# Reading a nanobody interface through its substitutions

The target is a stress-response A/B barrel domain-containing protein from Kickxellaceae.

Target sequence: MSAAAKPFVHIVLLAVKPSAPAALVAEVERELNALAQHIPCVLSARCGRTVTQRGRQYTHGLVVELQARDQLQAYADHPAHQAVLAKIAQITGEPSLAIDF

Starting nanobody, numbered sequentially along the chain: EVQVVESGGGLVQPGGSLRLSCAASGFSLSRPGSKVAWYRQAPGNQHERVAIITKDGSTLYRDSVKGRFTISRDNAKNTGYLQMNSLKSEDTAVYYCATIWVGSGGPGERIEYWGQGTQVTVSS

Predicted complex (target, then binder):
Amino acid sequence: MSAAAKPFVHIVLLAVKPSAPAALVAEVERELNALAQHIPCVLSARCGRTVTQRGRQYTHGLVVELQARDQLQAYADHPAHQAVLAKIAQITGEPSLAIDF
Amino acid sequence: EVQVVESGGGLVQPGGSLRLSCAASGFSLSRPGSKVAWYRQAPGNQHERVAIITKDGSTLYRDSVKGRFTISRDNAKNTGYLQMNSLKSEDTAVYYCATIWVGSGGPGERIEYWGQGTQVTVSS
Repeated sequence: MSAAAKPFVHIVLLAVKPSAPAALVAEVERELNALAQHIPCVLSARCGRTVTQRGRQYTHGLVVELQARDQLQAYADHPAHQAVLAKIAQITGEPSLAIDF
Repeated sequence: EVQVVESGGGLVQPGGSLRLSCAASGFSLSRPGSKVAWYRQAPGNQHERVAIITKDGSTLYRDSVKGRFTISRDNAKNTGYLQMNSLKSEDTAVYYCATIWVGSGGPGERIEYWGQGTQVTVSS
């Protein structure tokens, strides 16, 4: 019965600075991989480092599935997302790239 | 075998109340990352989200039901609930419970189980 309830997919590419503290990068990775535990509209989330050289400046990918398209703002405003976003700002030097579908 | 079974639907007058239950079996709602979600579908329409609750109790509601509906869960009874107050004719729909959790393959592996639905009719 979920054929009409396709999840909304939010993909983000992160450009983590080479100078970023490894412990902080690892903490961000853990928190991004745990988003589904804390944010109601996040049905799944996975963060990983690139294993190829095809990502240009981007070092990490994040794939998030949300319950519905109209929940992007609720996701963005959630305290767990805002907390990890503040840490992401410390380890990146340029804007992330996002694609949604 | 994993099952999700909704109950508690029925016919009610505008302004009335109903409490829906979502009984899960074959898995535990106590698992980290588990969620209970309610969707509804009126004839001729697509499913729409109604409410969702995390294991920790964080909730999100469709705007049109905020203040009238309350989602909850009792992990010891392996059951989710939707308390529906101040019901309106526009709330008439089949209500579906979905349980969502992270599979054993780790982050990103999403497992969903859905019930067969329970009819809610609000009519004067």

Every structure and binding outcome here is a prediction from a modelled interface, not a measurement.

## 1. I52L

Ile52, in the binder's CDR2, rests against target Pro40 and Gln67. Is the I52L mutant predicted to bind more strongly or more weakly than the starting design?

Far more weakly, and the complex cannot be modelled reliably. The two side chains are the same size, so isoleucine's branching pattern probably matters.

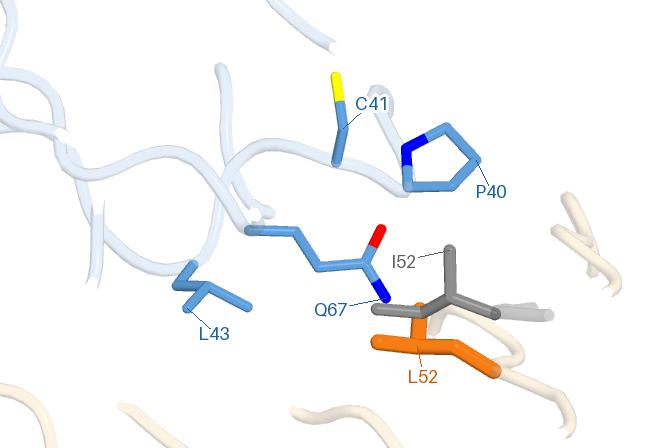
I52L, with the old side chain gray, the new one orange, and target Pro40, Cys41, Leu43 and Gln67 blue. Only one of the repeated predictions is pictured each time, with dashes for its possible hydrogen bonds; only those that persist from model to model count as bonds in the text.

## 2. D56L/I100W/R110Y

Binder Asp56 grazes target Gln37 and His38, and binder Ile100 grazes target Leu43. Arg110 in CDR3 lies against target Leu43 and Ser44 and forms a salt bridge with Glu65. Would you expect D56L/I100W/R110Y to make a better or a worse binder?

A far worse one, by prediction, with no dependable placement. Losing the salt bridge may contribute, but the three effects cannot be separated.

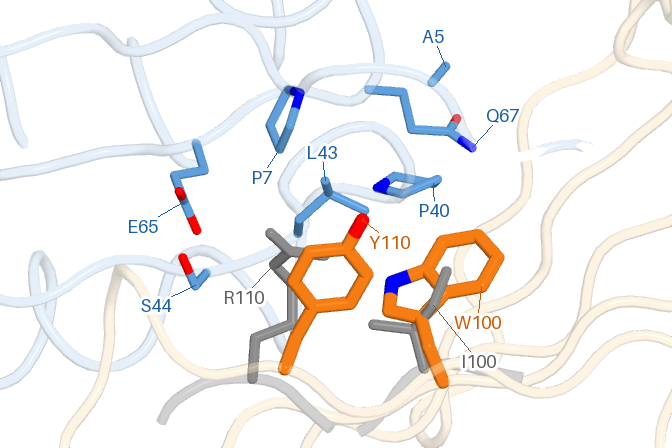
R110Y and I100W near target Leu43, Ser44 and Glu65.

## 3. K35G/S58M/R110S

Lys35 in CDR1 hydrogen-bonds to the target backbone at Ala36 and Val42 and, like binder Ser58, touches target Pro40. Binder Arg110 pairs with target Glu65. Would we regret ordering K35G/S58M/R110S?

Probably: predicted binding falls sharply, and the binding mode is uncertain. Glycine and serine lack the reach and charge of lysine and arginine, a plausible cost, though no one substitution can be blamed.

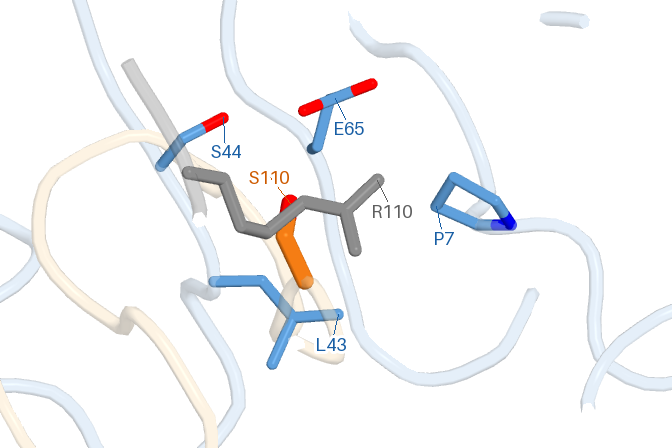
R110S overlaid on the earlier pose, beside target Leu43, Ser44 and Glu65.

## 4. T54L

Thr54 in CDR2 also sits against target Pro40. Which better describes T54L in the model, a stronger binder or a weaker one?

A much weaker one, with no convincing fit. Leucine is longer and lacks threonine's hydroxyl and early branch, so this spot may need a compact residue.

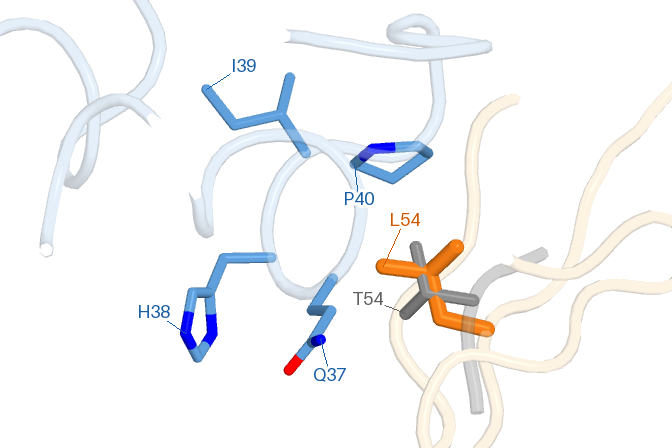
T54L beside target Gln37, His38, Ile39 and Pro40.

## 5. T54Y

T54Y gives the same binder position, facing target Pro40, a hydroxyl on an aromatic ring. Do you expect a better or a worse binder?

Far worse, the prediction says, again without a trustworthy complex. Both larger replacements fare badly, which suggests limited room.

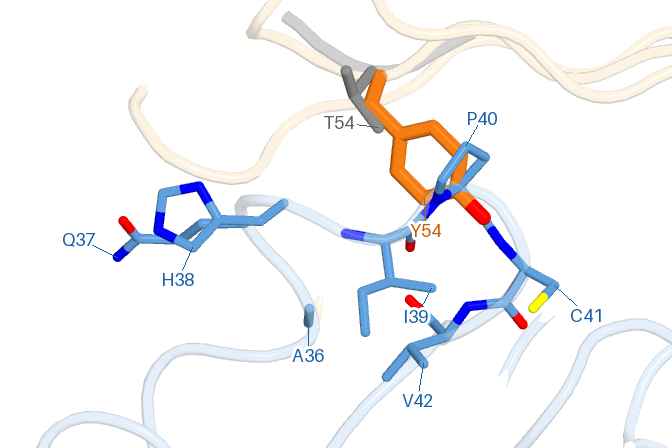
T54Y overlaid on the earlier pose, with target Ala36 through Val42.

## 6. L60F

Leu60 in CDR2 touches target Pro40, Cys41, Gln71 and Ala74. Is L60F an order we would regret?

Probably; predicted binding is much poorer, and the nanobody has no clear position. Hydrophobicity alone seems insufficient in this design, but the contacts offer no specific cause.

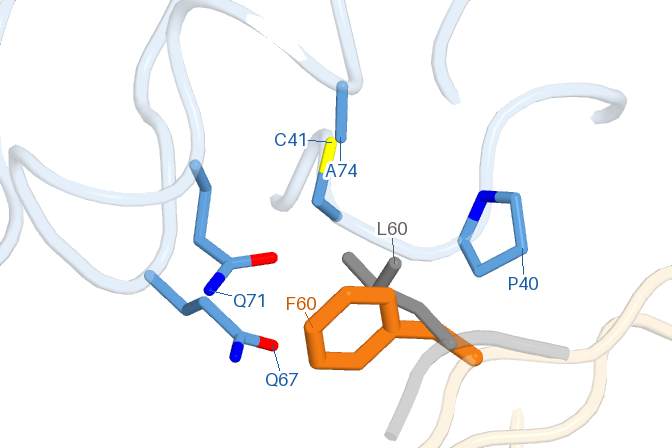
L60F among target Pro40, Cys41, Gln71 and Ala74.

## 7. L60A

L60A trims that binder leucine, which spans the same target patch, to a methyl group. Is predicted binding stronger or weaker than the current lead's?

Weaker, and the docking is uncertain. Alanine probably cannot reach the surface that leucine covers.

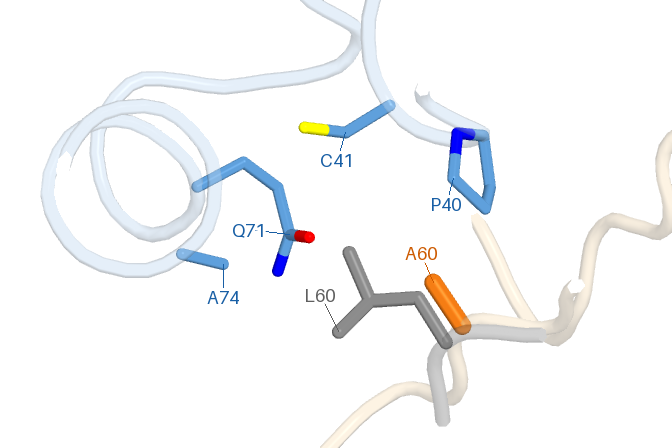
L60A facing target Pro40, Cys41, Gln71 and Ala74.

## 8. A37T/S58H/L60W

Ala37 in CDR1 only brushes target Gln67, while binder Ser58 and Leu60 both meet target Pro40. How would you expect A37T/S58H/L60W to bind, better or worse?

Worse, in the prediction. With three substitutions and no reliable structure, the cause stays open. The starting design is still the current lead.

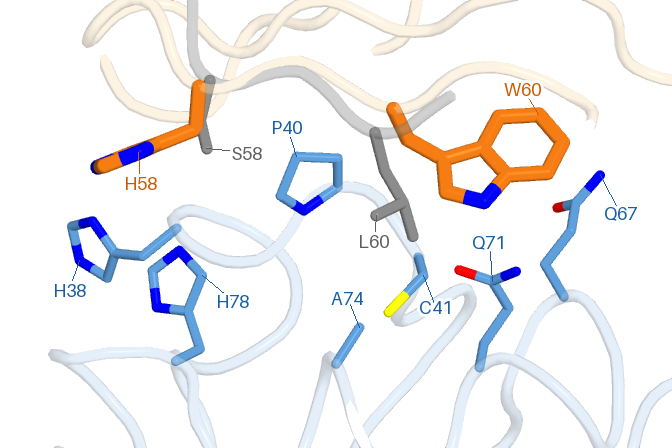
L60W and S58H near target Pro40, Cys41, Ala74 and His78.

## 9. S104V

Ser104 in CDR3 makes no lasting contact with the target. Would we regret ordering S104V?

No, predicted binding improves greatly, and this mutant becomes the current lead. Val104 settles against target Asn33 and Ala34, and the pose shifts. Binder Lys35 trades its packing against target Pro40 for hydrogen bonds to the backbone of Ile39 and Pro40. Framework Arg49 gains a hydrogen bond to target Gln67, losing its Asp70 salt bridge and Gln71 contact. A small branched side chain probably seats the loop on the target helix, with effects across the interface.

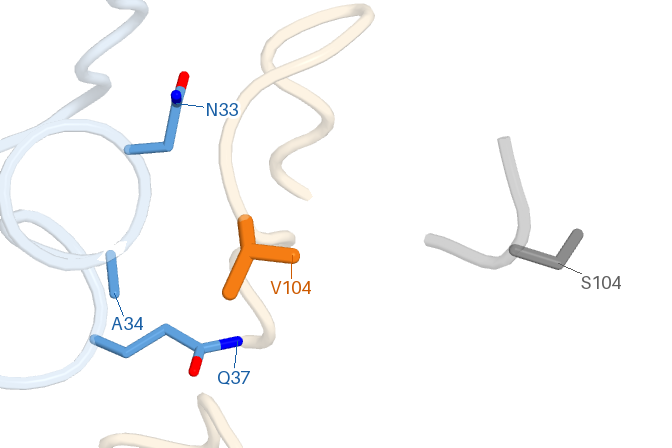
S104V by target Asn33, Ala34 and Gln37, with the old binder overlaid on the new pose.

## 10. D56E

In the current lead, Asp56 of CDR2 hydrogen-bonds to target His38. D56E keeps the charge and adds a methylene. Is the modelled binder stronger or weaker?

Far weaker, with no well-defined arrangement on the target. The contacts do not explain so large an effect.

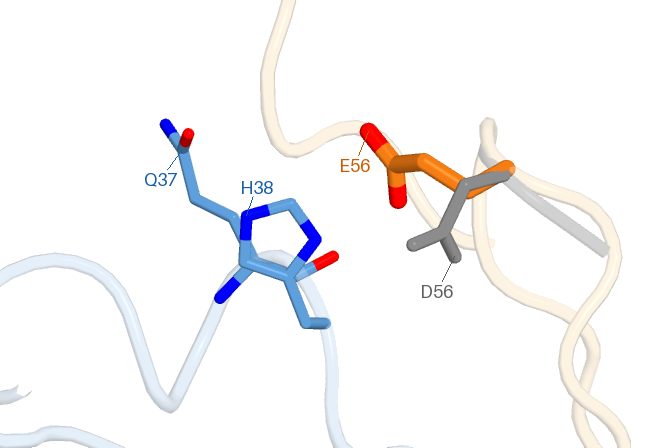
D56E overlaid on the earlier pose, near target Gln37 and His38.

## 11. P32I/D56E/I111E

Pro32 in CDR1 skims target Gln37, binder Asp56 bonds to target His38, and Ile111 in CDR3 has no consistent partner. Does P32I/D56E/I111E make a better or a worse predicted binder?

A better one, by prediction, and all three substitutions join the current lead. Glu56 keeps the His38 bond, Ile32 still skims Gln37, and Glu111 finds no steady contact. Binder Leu60 gains target Ala74, and framework Trp114 gains target Ala3 and a hydrogen bond to the Met1 backbone. Binder Arg49 and Ser58 stop packing against target Gln67 and His78, respectively.

D56E alone was harmful, so one or both companions apparently compensate, perhaps by reshaping the loops.

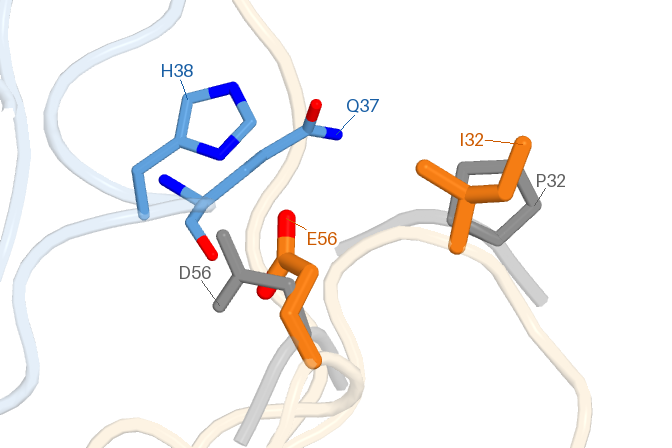
D56E and P32I beside target Gln37 and His38.

## 12. E56Y/V102D/R110P

Binder Glu56 bonds to target His38. In CDR3, Val102 lies against target Ala36 and Gln37, its backbone bonding to the latter, while Arg110 touches target Leu43 and bonds to its backbone. Would ordering E56Y/V102D/R110P bring regret?

Probably; predicted binding drops steeply, leaving no credible complex. Burying an aspartate or removing either hydrogen-bonding side chain could be responsible.

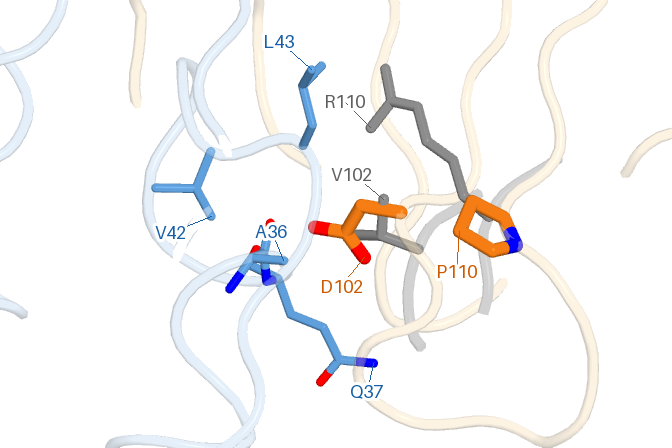
V102D and R110P overlaid on the earlier pose, with target Ala36, Gln37, Val42 and Leu43.

## 13. G103Y

Gly103 in CDR3 lightly touches target Asn33 and Gln37. Should we expect G103Y to bind more strongly or more weakly than the current lead?

Far more weakly, in the model. Tyr103 only grazes Gln37. Binder Arg49 and Pro107 pick up target Gln67 and Arg46, respectively, but binder Gly106 loses its backbone bond to target Ala45, and Leu60 leaves target Ala74. The loop may need a conformation that glycine adopts most easily.

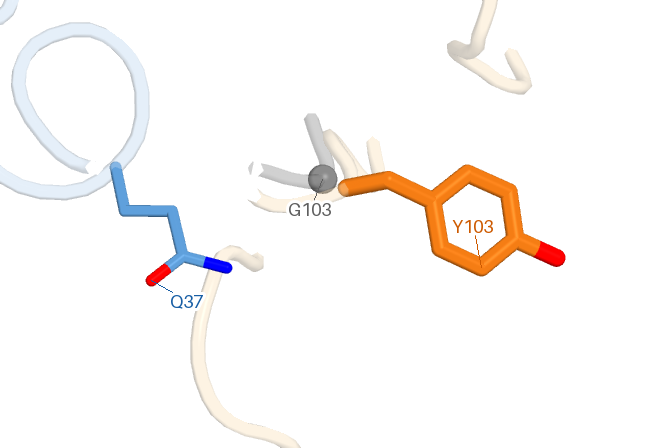
G103Y beside target Gln37.

## 14. G103L

G103L puts an aliphatic side chain at that same lightly contacting binder position. What is your prediction, a better or a worse binder?

The computed answer is far worse. Leu103 does lean on target Gln37, but binder Val102 loses both its packing and its hydrogen bond there, and the bond from Gly106 to target Ala45 goes too. The new contact seems to come at its neighbors' expense.

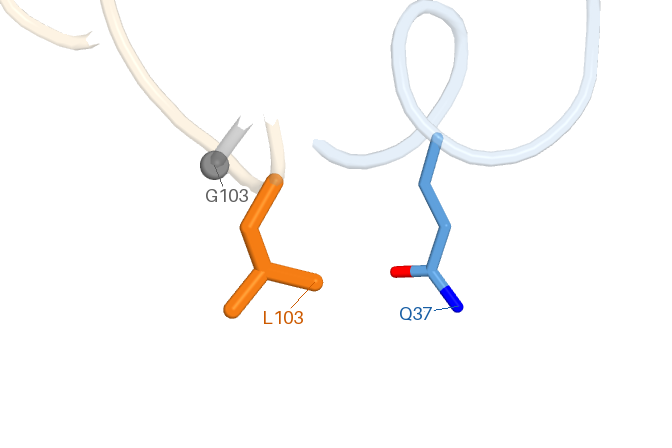
G103L beside target Gln37.

## 15. L60Y

Binder Leu60 now covers target Pro40, Cys41 and Ala74. Is L60Y something we would regret ordering?

Not really; predicted binding is about the same, and the current lead keeps leucine. Tyr60 touches target Pro40, Gln71 and Ala74, while binder Arg49 gains target Gln67 and Trp114 loses target Ala3. A ring can evidently fit. The contrast with L60F could reflect either the hydroxyl or the changed background.

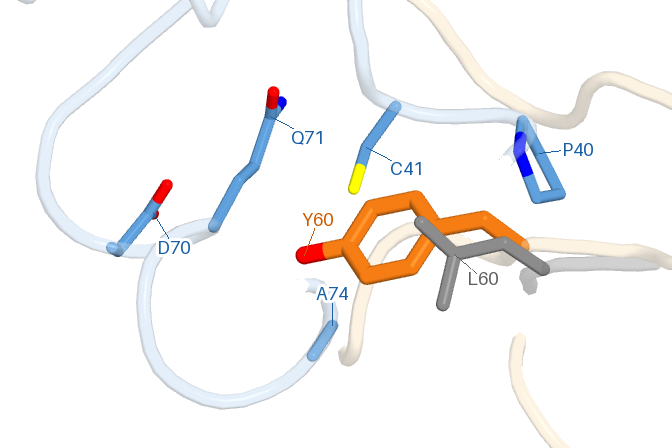
L60Y among target Pro40, Cys41, Gln71 and Ala74.

## 16. G106M

Gly106 in CDR3 hydrogen-bonds, backbone to backbone, with Ala45 on a target strand. Which describes the modelled G106M mutant, stronger or weaker?

Weaker. Met106 makes no stable contact. Binder Pro107 gains target Arg46, but Leu60 and Trp114 lose target Ala74 and Ala3, respectively. A side chain here probably disturbs the backbone geometry needed to meet the strand.

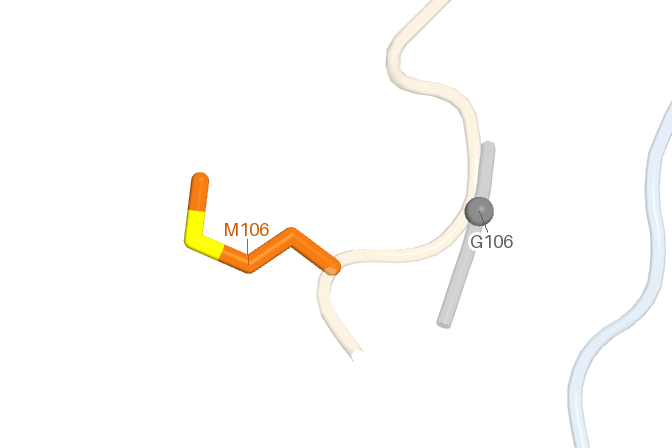
G106M, with the old binder overlaid on the new pose and no target residue near enough to draw.

## 17. G103E

G103E places an acid where binder Gly103 brushes target Asn33 and Gln37. Would you predict a better or a worse binder?

The model finds it far worse. Glu103 hardly reaches Gln37, binder Val104 gains contact with that target residue, and Leu60 loses target Ala74. These small changes explain little, but aromatic, aliphatic and charged replacements all lose, suggesting a need for glycine itself.

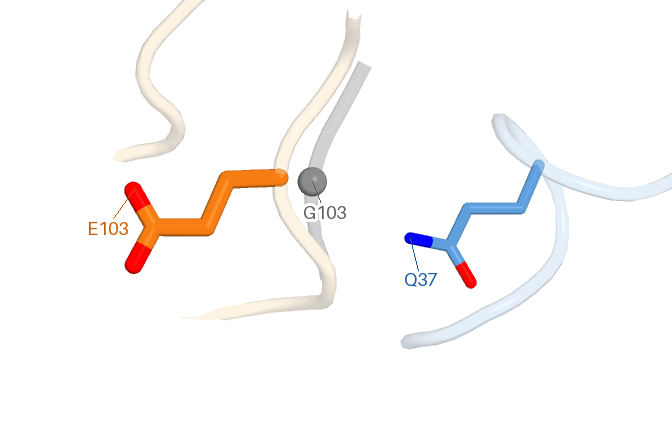
G103E beside target Gln37.

## 18. V104T

Binder Val104 rests on target Ala34, and V104T exchanges one of its methyls for a hydroxyl. Would we regret this order?

Not really; predicted binding is comparable, and valine stays. Thr104 contacts target Asn33 and Ala34, so the shared branched shape probably matters more than strict hydrophobicity.

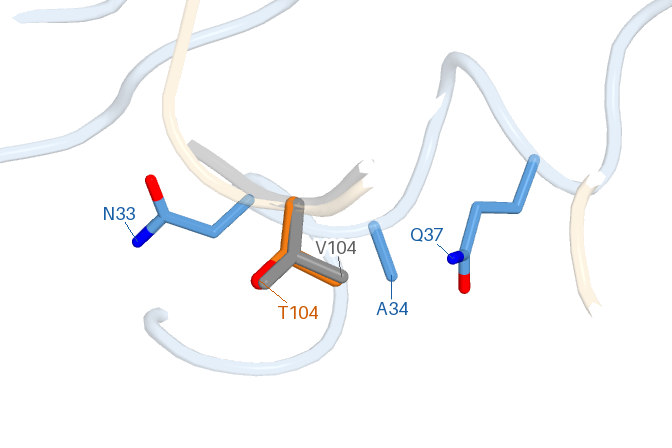
V104T next to target Asn33, Ala34 and Gln37.

## 19. E56F/S58G/G105P

Binder Glu56 bonds to target His38, and binder Ser58 touches target Pro40 and bonds to His78. Gly105 in CDR3 shares a backbone hydrogen bond with target Asn33. Is E56F/S58G/G105P predicted to be stronger or weaker than the current lead?

Far weaker, with no reliable binding mode. Two polar side chains disappear, and proline restricts the backbone and lacks an amide hydrogen. Any of these could contribute.

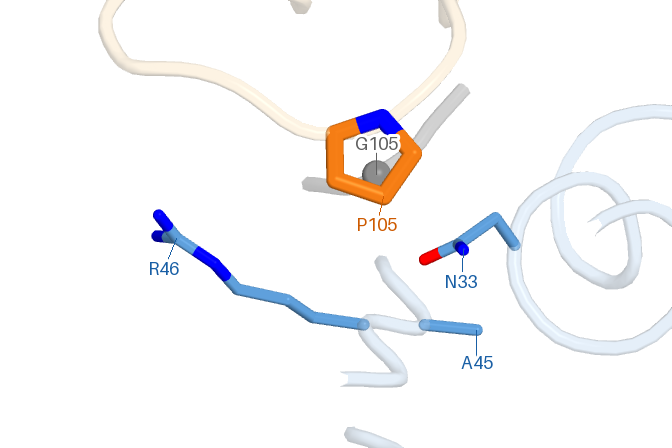
G105P near target Asn33, Ala45 and Arg46.

## What this target wants from a binder

The best design is mutant 11, carrying P32I/D56E/S104V/I111E. It is predicted to bind far better than the start, with a confidently modelled interface.

Final sequence: EVQVVESGGGLVQPGGSLRLSCAASGFSLSRIGSKVAWYRQAPGNQHERVAIITKEGSTLYRDSVKGRFTISRDNAKNTGYLQMNSLKSEDTAVYYCATIWVGVGGPGEREEYWGQGTQVTVSS

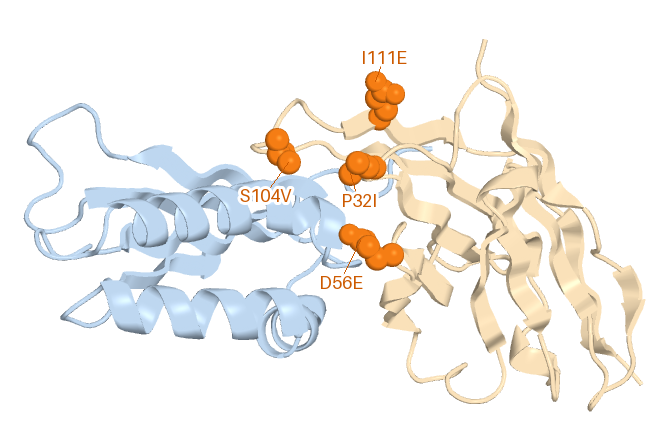
The whole final complex, with the target pale blue, the binder pale orange and side chains that differ from the start as orange spheres.

The predictions favor a close fit around target Pro40, supplied by binder Ile52, a compact Thr54, Ser58, and leucine at 60, where tyrosine also serves in the final background. They favor keeping the surrounding hydrogen bonds: binder Lys35 to the target backbone at Ala36, Ile39, Pro40 and Val42, Arg110 to target Leu43, Ser58 to target His78, and an acid at 56 to target His38. Binder positions 35, 58 and 110 change only in combinations, so their individual importance is inferred, and Glu56 succeeds only alongside P32I/I111E. The framework contributes too, with Tyr39 at target Gln67, Arg49 at target Gln71 and Trp114 at the target's N-terminus.

In CDR3, the predictions favor valine or threonine at 104 against the target helix, the clearest single gain, within a loop that keeps Val102 on target Gln37 and its glycines at 103, 105 and 106. They argue against adding side chains at 103 or 106, enlarging Thr54, shrinking Leu60 to alanine, and assuming that a conservative substitution such as I52L is harmless.